Designing a minibinder against ribosomal protein bS18-alanine N-acetyltransferase

The site on this acetyltransferase from a Clostridiales bacterium posed a problem of mixed chemistry. Aromatic and aliphatic side chains lay among acidic and basic ones, so a binder had to cover nonpolar surface while accommodating charges of both signs. The structures and binding outcomes described here came from a computer model that predicts structure, and none was measured.

Target sequence: MKLVFERAKKEDLEEIHEIEIASFPDPWSVDSLWAFASDEQVRTLVTARDEESGELVGYYALQYVLDEAEIAIIAVKRKFRRQGQGRAILDEIKRFCKEREIIKIHLEVRSENEAAVHLYRSFGFEEVGRRKNYYEAPKDDALLFCLSI

Starting binder sequence: LTIEEKAAAQRIRLNLDLLVFRGGGKNAQRQRELAAAALELLDKISEHYPGDELFEEVREIARAVVEAEDPGYAYTDEQIESVVEKLREIAA

The two are predicted to dock like this:
Amino acid sequence: MKLVFERAKKEDLEEIHEIEIASFPDPWSVDSLWAFASDEQVRTLVTARDEESGELVGYYALQYVLDEAEIAIIAVKRKFRRQGQGRAILDEIKRFCKEREIIKIHLEVRSENEAAVHLYRSFGFEEVGRRKNYYEAPKDDALLFCLSI
Amino acid sequence: LTIEEKAAAQRIRLNLDLLVFRGGGKNAQRQRELAAAALELLDKISEHYPGDELFEEVREIARAVVEAEDPGYAYTDEQIESVVEKLREIAA
Repeated sequence: MKLVFERAKKEDLEEIHEIEIASFPDPWSVDSLWAFASDEQVRTLVTARDEESGELVGYYALQYVLDEAEIAIIAVKRKFRRQGQGRAILDEIKRFCKEREIIKIHLEVRSENEAAVHLYRSFGFEEVGRRKNYYEAPKDDALLFCLSI
Repeated sequence: LTIEEKAAAQRIRLNLDLLVFRGGGKNAQRQRELAAAALELLDKISEHYPGDELFEEVREIARAVVEAEDPGYAYTDEQIESVVEKLREIAA
């Protein structure tokens, strides 16, 4: 599967929101997604679509100031998980960051999300911290990861 | 503001915005961590601008979140949005 990455348009937000609801216990609202995407100097919201079908496969929300970025959201639609799509999105985020001379990419992930933790470590992210009871429903620690590029 | 101080102001407002996003992102520990990070950045800026009304307003909100037993009651979305917009303006 080949992915096309494009900055989210207003008409994409309902599809993104459906994945948000299915993926996270505390999903962002459509209004919050758009507010984030509209802050274009320091933020971007990007869709990943299947080139052939045009189906939304995943998306990411990134914020960045100077040479550091933070992945605020990264998600893959459930039917496309465990097929390398998370890695493909990370590859694109890395390319986006390199174009902007960003040298560090940060993220936070539930400690019990074994699939995501394995993905980030295999991609080259290193654990740099842990925040106890950071997440709710269920209660879980956050692992703090950083990728130097 | 210097380039580094503008960057810090941007990071402060990005952290504070997250208190409003995610349908409220109403996890007490997460809210305290976001506010604590904002305070740490603010302390670095504010030593060069003692008594600045915006920075003191931001400090009061962030401290209230860090110290509250229930951080979700320590602020309103309007308070956050107001300081975020002012921070955006000075960091522009």

The 92-residue binder laid its first helix across the site, with further contacts from the following loop, helix 2 and helix 4. Each mutant carried one swap in the binder and was compared with the parent sequence, meaning the best design up to that point.

1. Y75M replaced a loop tyrosine that had no steady contact with the target. The mutant ranked about level with the parent sequence, which was retained. Methionine made no steady contact either. Binder R22 lost its salt bridge to target D26, at no evident cost.

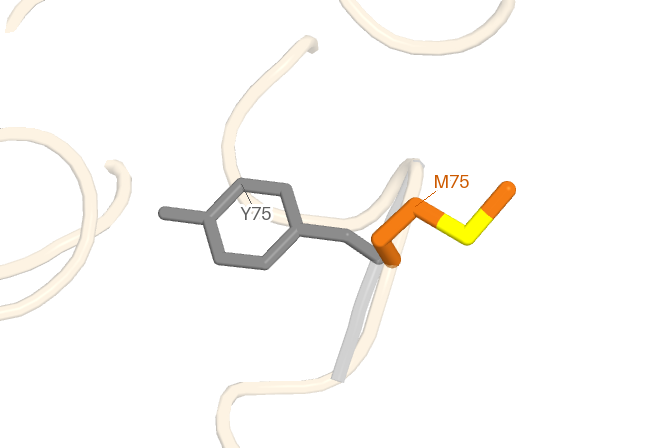
Y75M, with no target residue near enough to draw; close-ups show the old side chain in gray, the new one in orange and target residues in blue. Here and below, any dashes link polar atoms that lie close in one sampled model; the text follows the consensus of the predictions, so the two can differ.

2. E53D shortened an acidic side chain in helix 3 that did not engage the target. The swap was predicted to be harmless but brought no gain, and it was not kept. Aspartate also stayed clear of the interface, where preserving the charge and removing a methylene apparently mattered little.

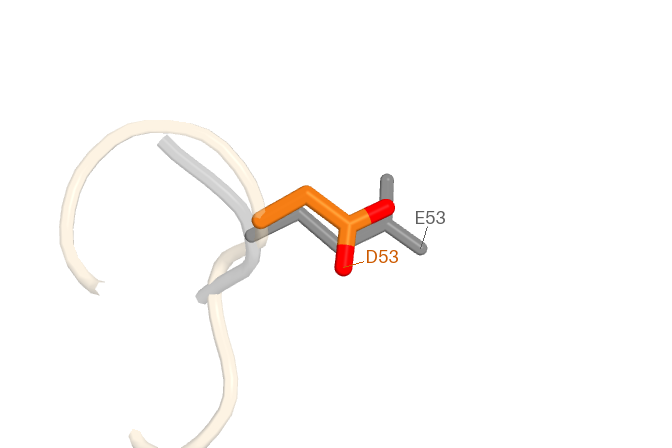
E53D, with no target residue close enough to appear.

3. D17W exchanged a helix 1 aspartate that packed against target R43 and formed a salt bridge with it, while lying near the like charge of target D39. The mutant was a far poorer predicted binder and was discarded. It could not be placed on the target with confidence. Losing the ion pair and introducing a bulky indole may both have contributed.

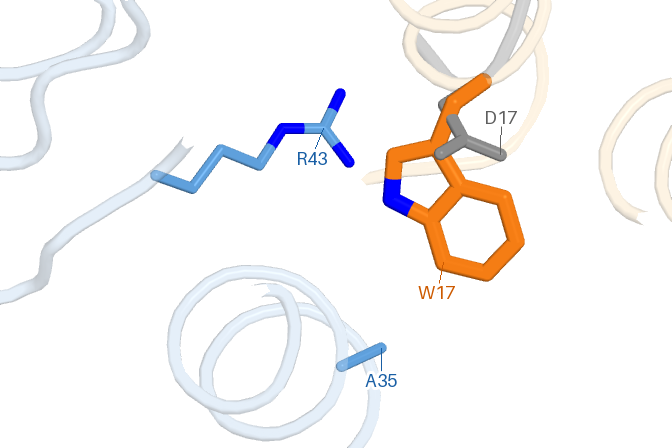
D17W laid onto the earlier design's pose, with target A35 and R43.

4. E33A truncated a helix 2 glutamate that rested on target R131 and Y134 and paired with the charge of R131. This was predicted to strengthen binding, and the mutant became the parent sequence. Alanine only grazed those residues. The salt bridge may not have repaid the cost of desolvating and immobilizing glutamate, or alanine may have steadied the helix.

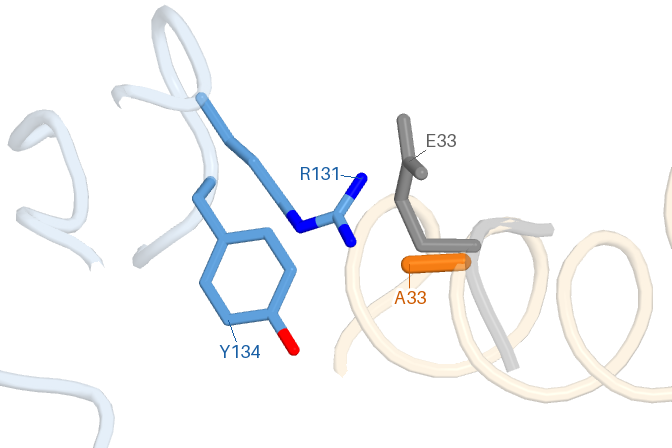
E33A beside target R131 and Y134.

5. L14N altered a helix 1 leucine that packed against target V42, R43 and Q63, with a backbone hydrogen bond to R43. The mutant ranked far lower and was dropped. Asparagine retained that hydrogen bond and the Q63 contact but lost the packing on V42 and R43, and the binder shifted. New contacts elsewhere did not compensate, suggesting that this spot needed a nonpolar side chain.

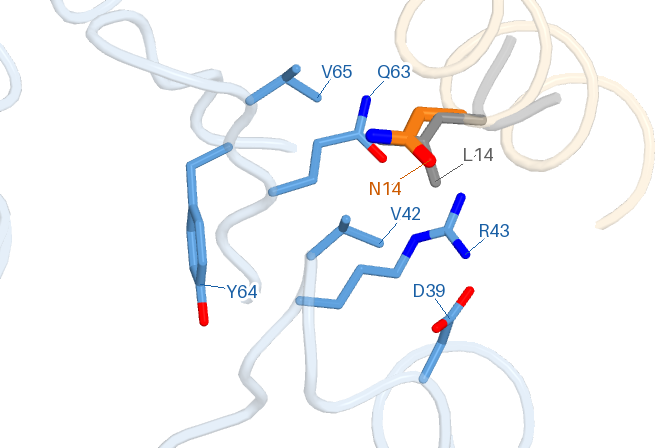
L14N among target D39, V42, R43, Q63, Y64 and V65.

6. R13L removed a helix 1 arginine that formed a salt bridge with target D39, close to the positive charge of target R43. The swap was expected to hurt badly, so the parent sequence stood. No reliable pose emerged. Leucine could not pair with D39, and that loss probably outweighed any relief from repulsion by R43.

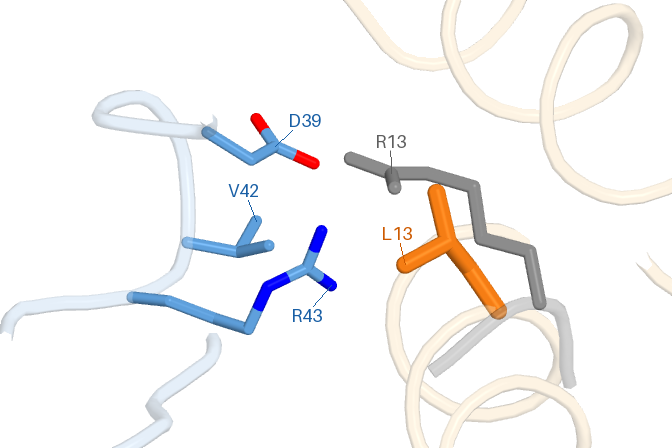
R13L near target D39, V42 and R43.

7. K86L changed a helix 4 lysine with no persistent target contact. The mutant was a better predicted binder and became the parent sequence, now E33A/K86L. Leucine was also away from the target, yet binder I3, Q10 and L18 gained packing on target L66, V42 and F36, respectively, while binder F21 left target R43. Any effect was presumably indirect, perhaps through the packing of the binder's own helices.

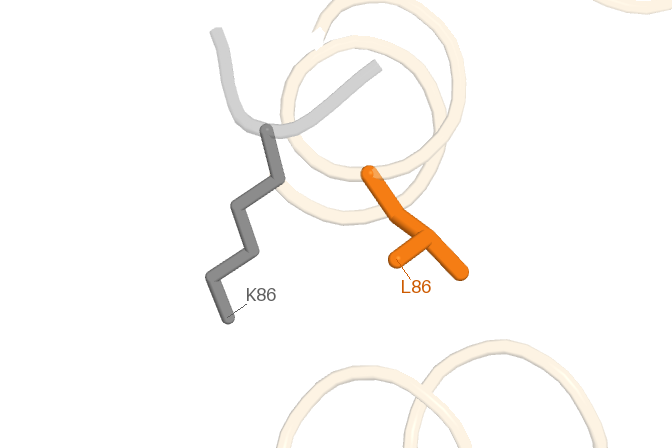
K86L, with no target residue within drawing range.

8. Q29E put a charge on a helix 2 glutamine that lightly brushed target R131 and K132. The mutant ranked lower and was set aside. Glutamate settled against target N133 without forming a salt bridge to either basic residue. Some contacts appeared elsewhere, but binder Q10 lost target V42 and binder L18 lost target F36 and Q63, which may explain the decline.

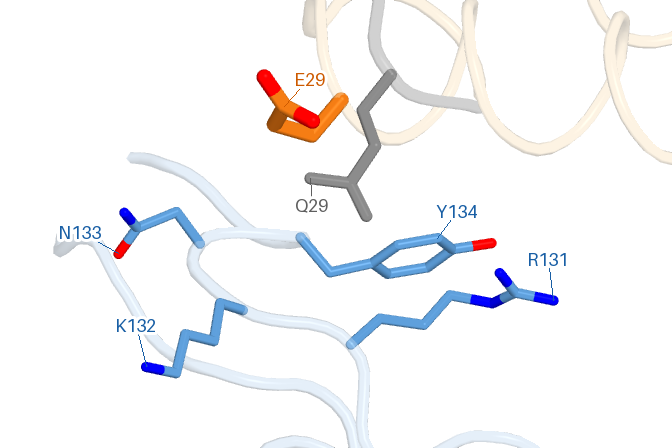
Q29E with target R131, K132, N133 and Y134.

9. L14Q again replaced the leucine seated on target V42, R43 and Q63. The swap was predicted to weaken binding greatly and was rejected. Glutamine held no steady contact, the binder moved, and the salt bridge from binder R88 to target D39 disappeared. Amides of two lengths had now dislodged the pose, pointing to polarity rather than reach as the difficulty.

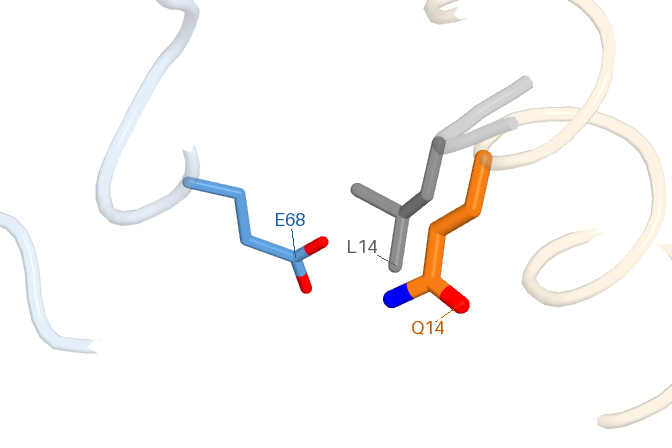
L14Q, with the old binder laid onto the new pose and target E68 drawn.

10. D17E lengthened the acid that formed a salt bridge with target R43 near target D39. It was predicted to be helpful, and E33A/K86L/D17E became the parent sequence. Glutamate preserved the bridge and added packing against R43 that aspartate had lacked in the preceding parent, although D39 remained close. The extra methylene plausibly improved the fit without sacrificing the charge, as tryptophan had done.

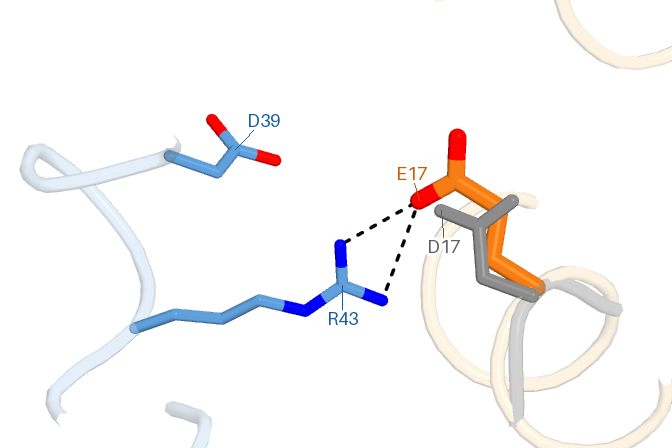
D17E with target D39 and R43.

11. R13W substituted an aromatic ring for the arginine paired with target D39. The mutant was a poorer predicted binder and was not adopted. Tryptophan made only glancing contact with target D39, V42 and R43, and binder Q10 lost its packing on V42. As with leucine, nonpolar surface seemed an inadequate replacement for the ion pair.

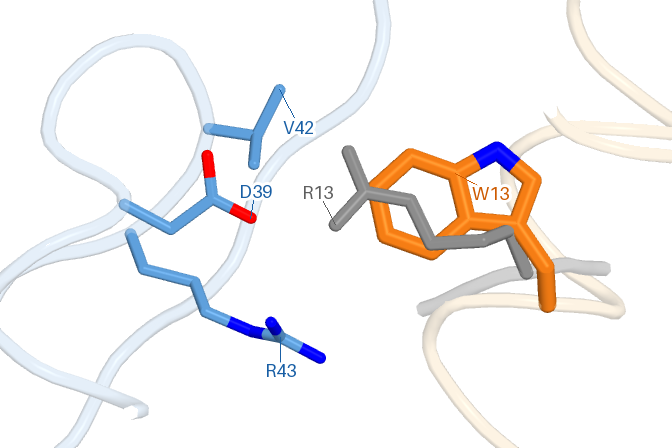
R13W beside target D39, V42 and R43.

12. R22P replaced the loop arginine just beyond helix 1, which in this parent lay on target W28, formed a salt bridge with target E108 and hydrogen-bonded to target Y134. The mutant ranked much lower and was abandoned. Proline merely skimmed target S29 and S32, while binder N15 and L18 both lost target Q63, and L18 also lost target F36. Proline offered neither reach nor charge, and it may also have distorted the loop.

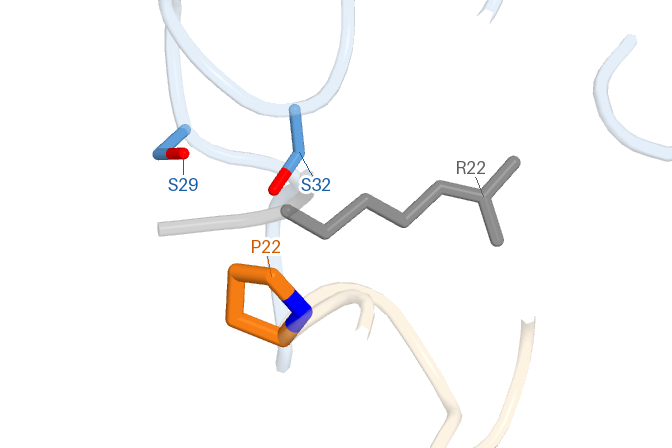
R22P, with the old binder laid onto the new pose, near target S29 and S32.

13. L19P changed a helix 1 leucine that had only fleeting contact with target Y134. The swap was predicted to be very harmful and was not carried forward. Proline packed on target W28 and S32, but binder L18 lost target Q63 and A72, and binder F21 lost target S32. Lacking a backbone NH, proline probably disturbed the helix that positioned these neighbors.

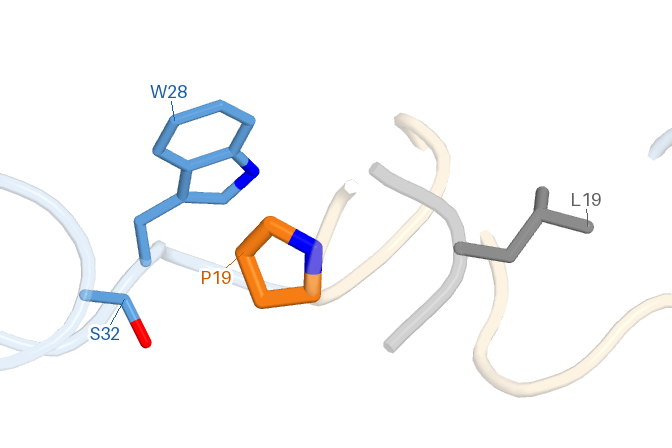
L19P, with the old binder laid onto the new pose, near target W28 and S32.

14. R30D reversed the charge of a helix 2 arginine that packed against target Y134 and R131, despite sharing the latter's charge. The mutant was a much poorer predicted binder, leaving the parent sequence in place. Aspartate lay against target Y135 in a shifted pose, and binder N27 lost its hydrogen bond to the Y134 backbone, among other losses. Arginine's long, flat-ended side chain apparently supplied packing worth more than the repulsion cost.

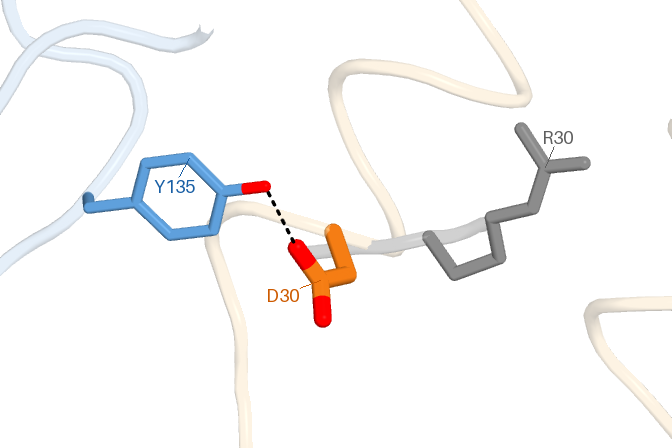
R30D, with the old binder laid onto the new pose and target Y135 drawn.

15. Y49F removed the hydroxyl from a loop tyrosine that made no steady target contact. This was expected to hurt severely, and tyrosine was kept. Phenylalanine also stayed off the target. Binder Q29 and A33 gained target Y134, while binder N15 and L18 lost target Q63, and L18 lost target A72. Local contacts did not explain the result, though the hydroxyl may have supported the binder's fold.

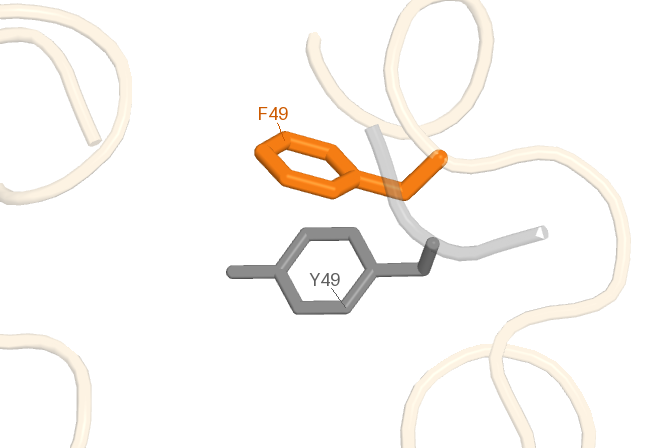
Y49F, with the old binder laid onto the new pose and no target residue near enough to draw.

16. L18W enlarged a helix 1 leucine nestled among target W28, F36, Q63 and A72. The mutant ranked lower and was passed over. Tryptophan kept W28 and A72 and reached target E70, but gave up F36 and Q63. The rigid ring seemed to match this recess less well than branched leucine did.

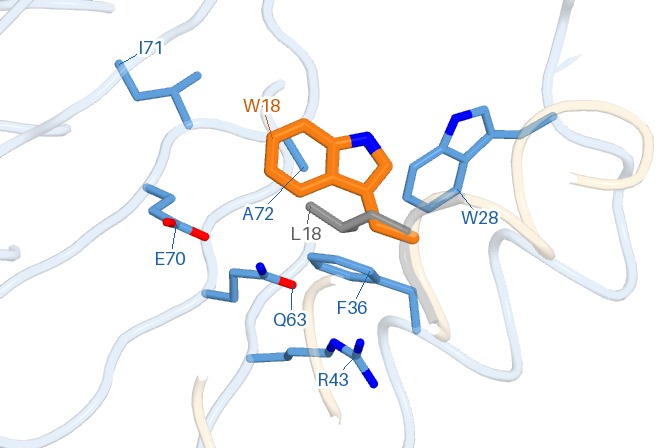
L18W among target W28, F36, R43, Q63, E70, I71 and A72.

17. N15L exchanged a helix 1 asparagine that hydrogen-bonded to target Q63. The swap was predicted to weaken binding sharply and was not retained. Leucine found no steady partner, binder L14 lost target V42, and binder L18 lost target F36 and Q63. The amide's hydrogen bond may have helped hold the neighboring leucines in register.

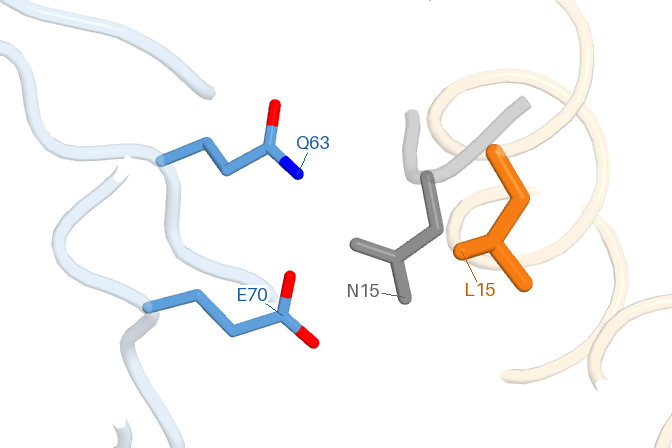
N15L near target Q63 and E70.

18. E17Q neutralized the glutamate that packed on target R43 and formed a salt bridge with it near target D39. The mutant was a poorer predicted binder, and glutamate stayed. Glutamine made a hydrogen bond to R43 instead, while binder Q10, N15 and L18 lost target V42, Q63 and F36, respectively. Since the two side chains are similar in size, the negative charge itself appeared to matter.

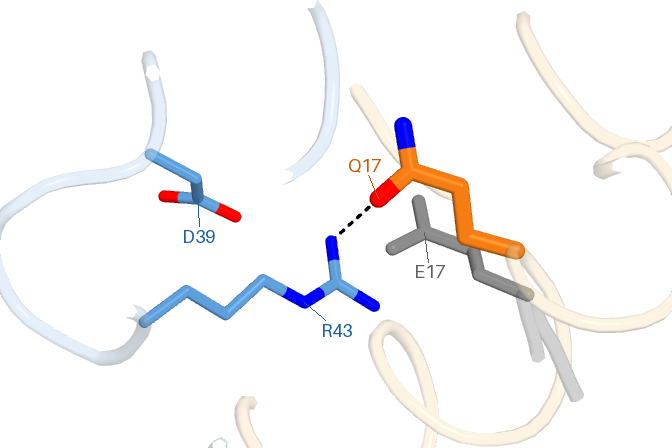
E17Q with target D39 and R43.

The best design overall was E33A/K86L/D17E, which ranked far above the starting binder and had a confidently predicted interface.

Final binder sequence: LTIEEKAAAQRIRLNLELLVFRGGGKNAQRQRALAAAALELLDKISEHYPGDELFEEVREIARAVVEAEDPGYAYTDEQIESVVELLREIAA

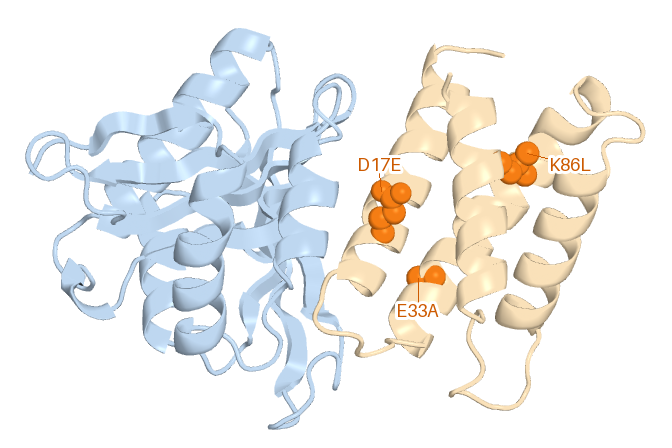
The final complex, with the target in pale blue, the binder in pale orange and side chains that differ from the start as orange spheres.

The predictions favored an intact first helix with a well-fitted nonpolar face: binder L14 against target V42, R43 and Q63, and binder L18 among target W28, F36, Q63 and A72. Binder F21 covered target W28, S32, A35 and F36, and binder I3, A7, Q10 and R11 lay along target V65 and L66, though none of these binder positions was varied.

Around this core, the predictions favored matched polar partners: arginine at binder position 13 for target D39, glutamate at 17 for target R43, and asparagine at 15 for target Q63. Arginine was also preferred at binder position 22, reaching target W28, E108 and Y134, and at 30, lying against target R131 and Y134. Alanine at 33 did better than a salt-bridging glutamate, and away from the interface, leucine at 86 and tyrosine at 49 were preferred for reasons that remained uncertain.

The predictions argued against amides at binder position 14, nonpolar replacements at 13, 15 and 17, extra bulk at 18, proline at 19 or 22, and acids at 29 or 30, despite the target's nearby positive charges.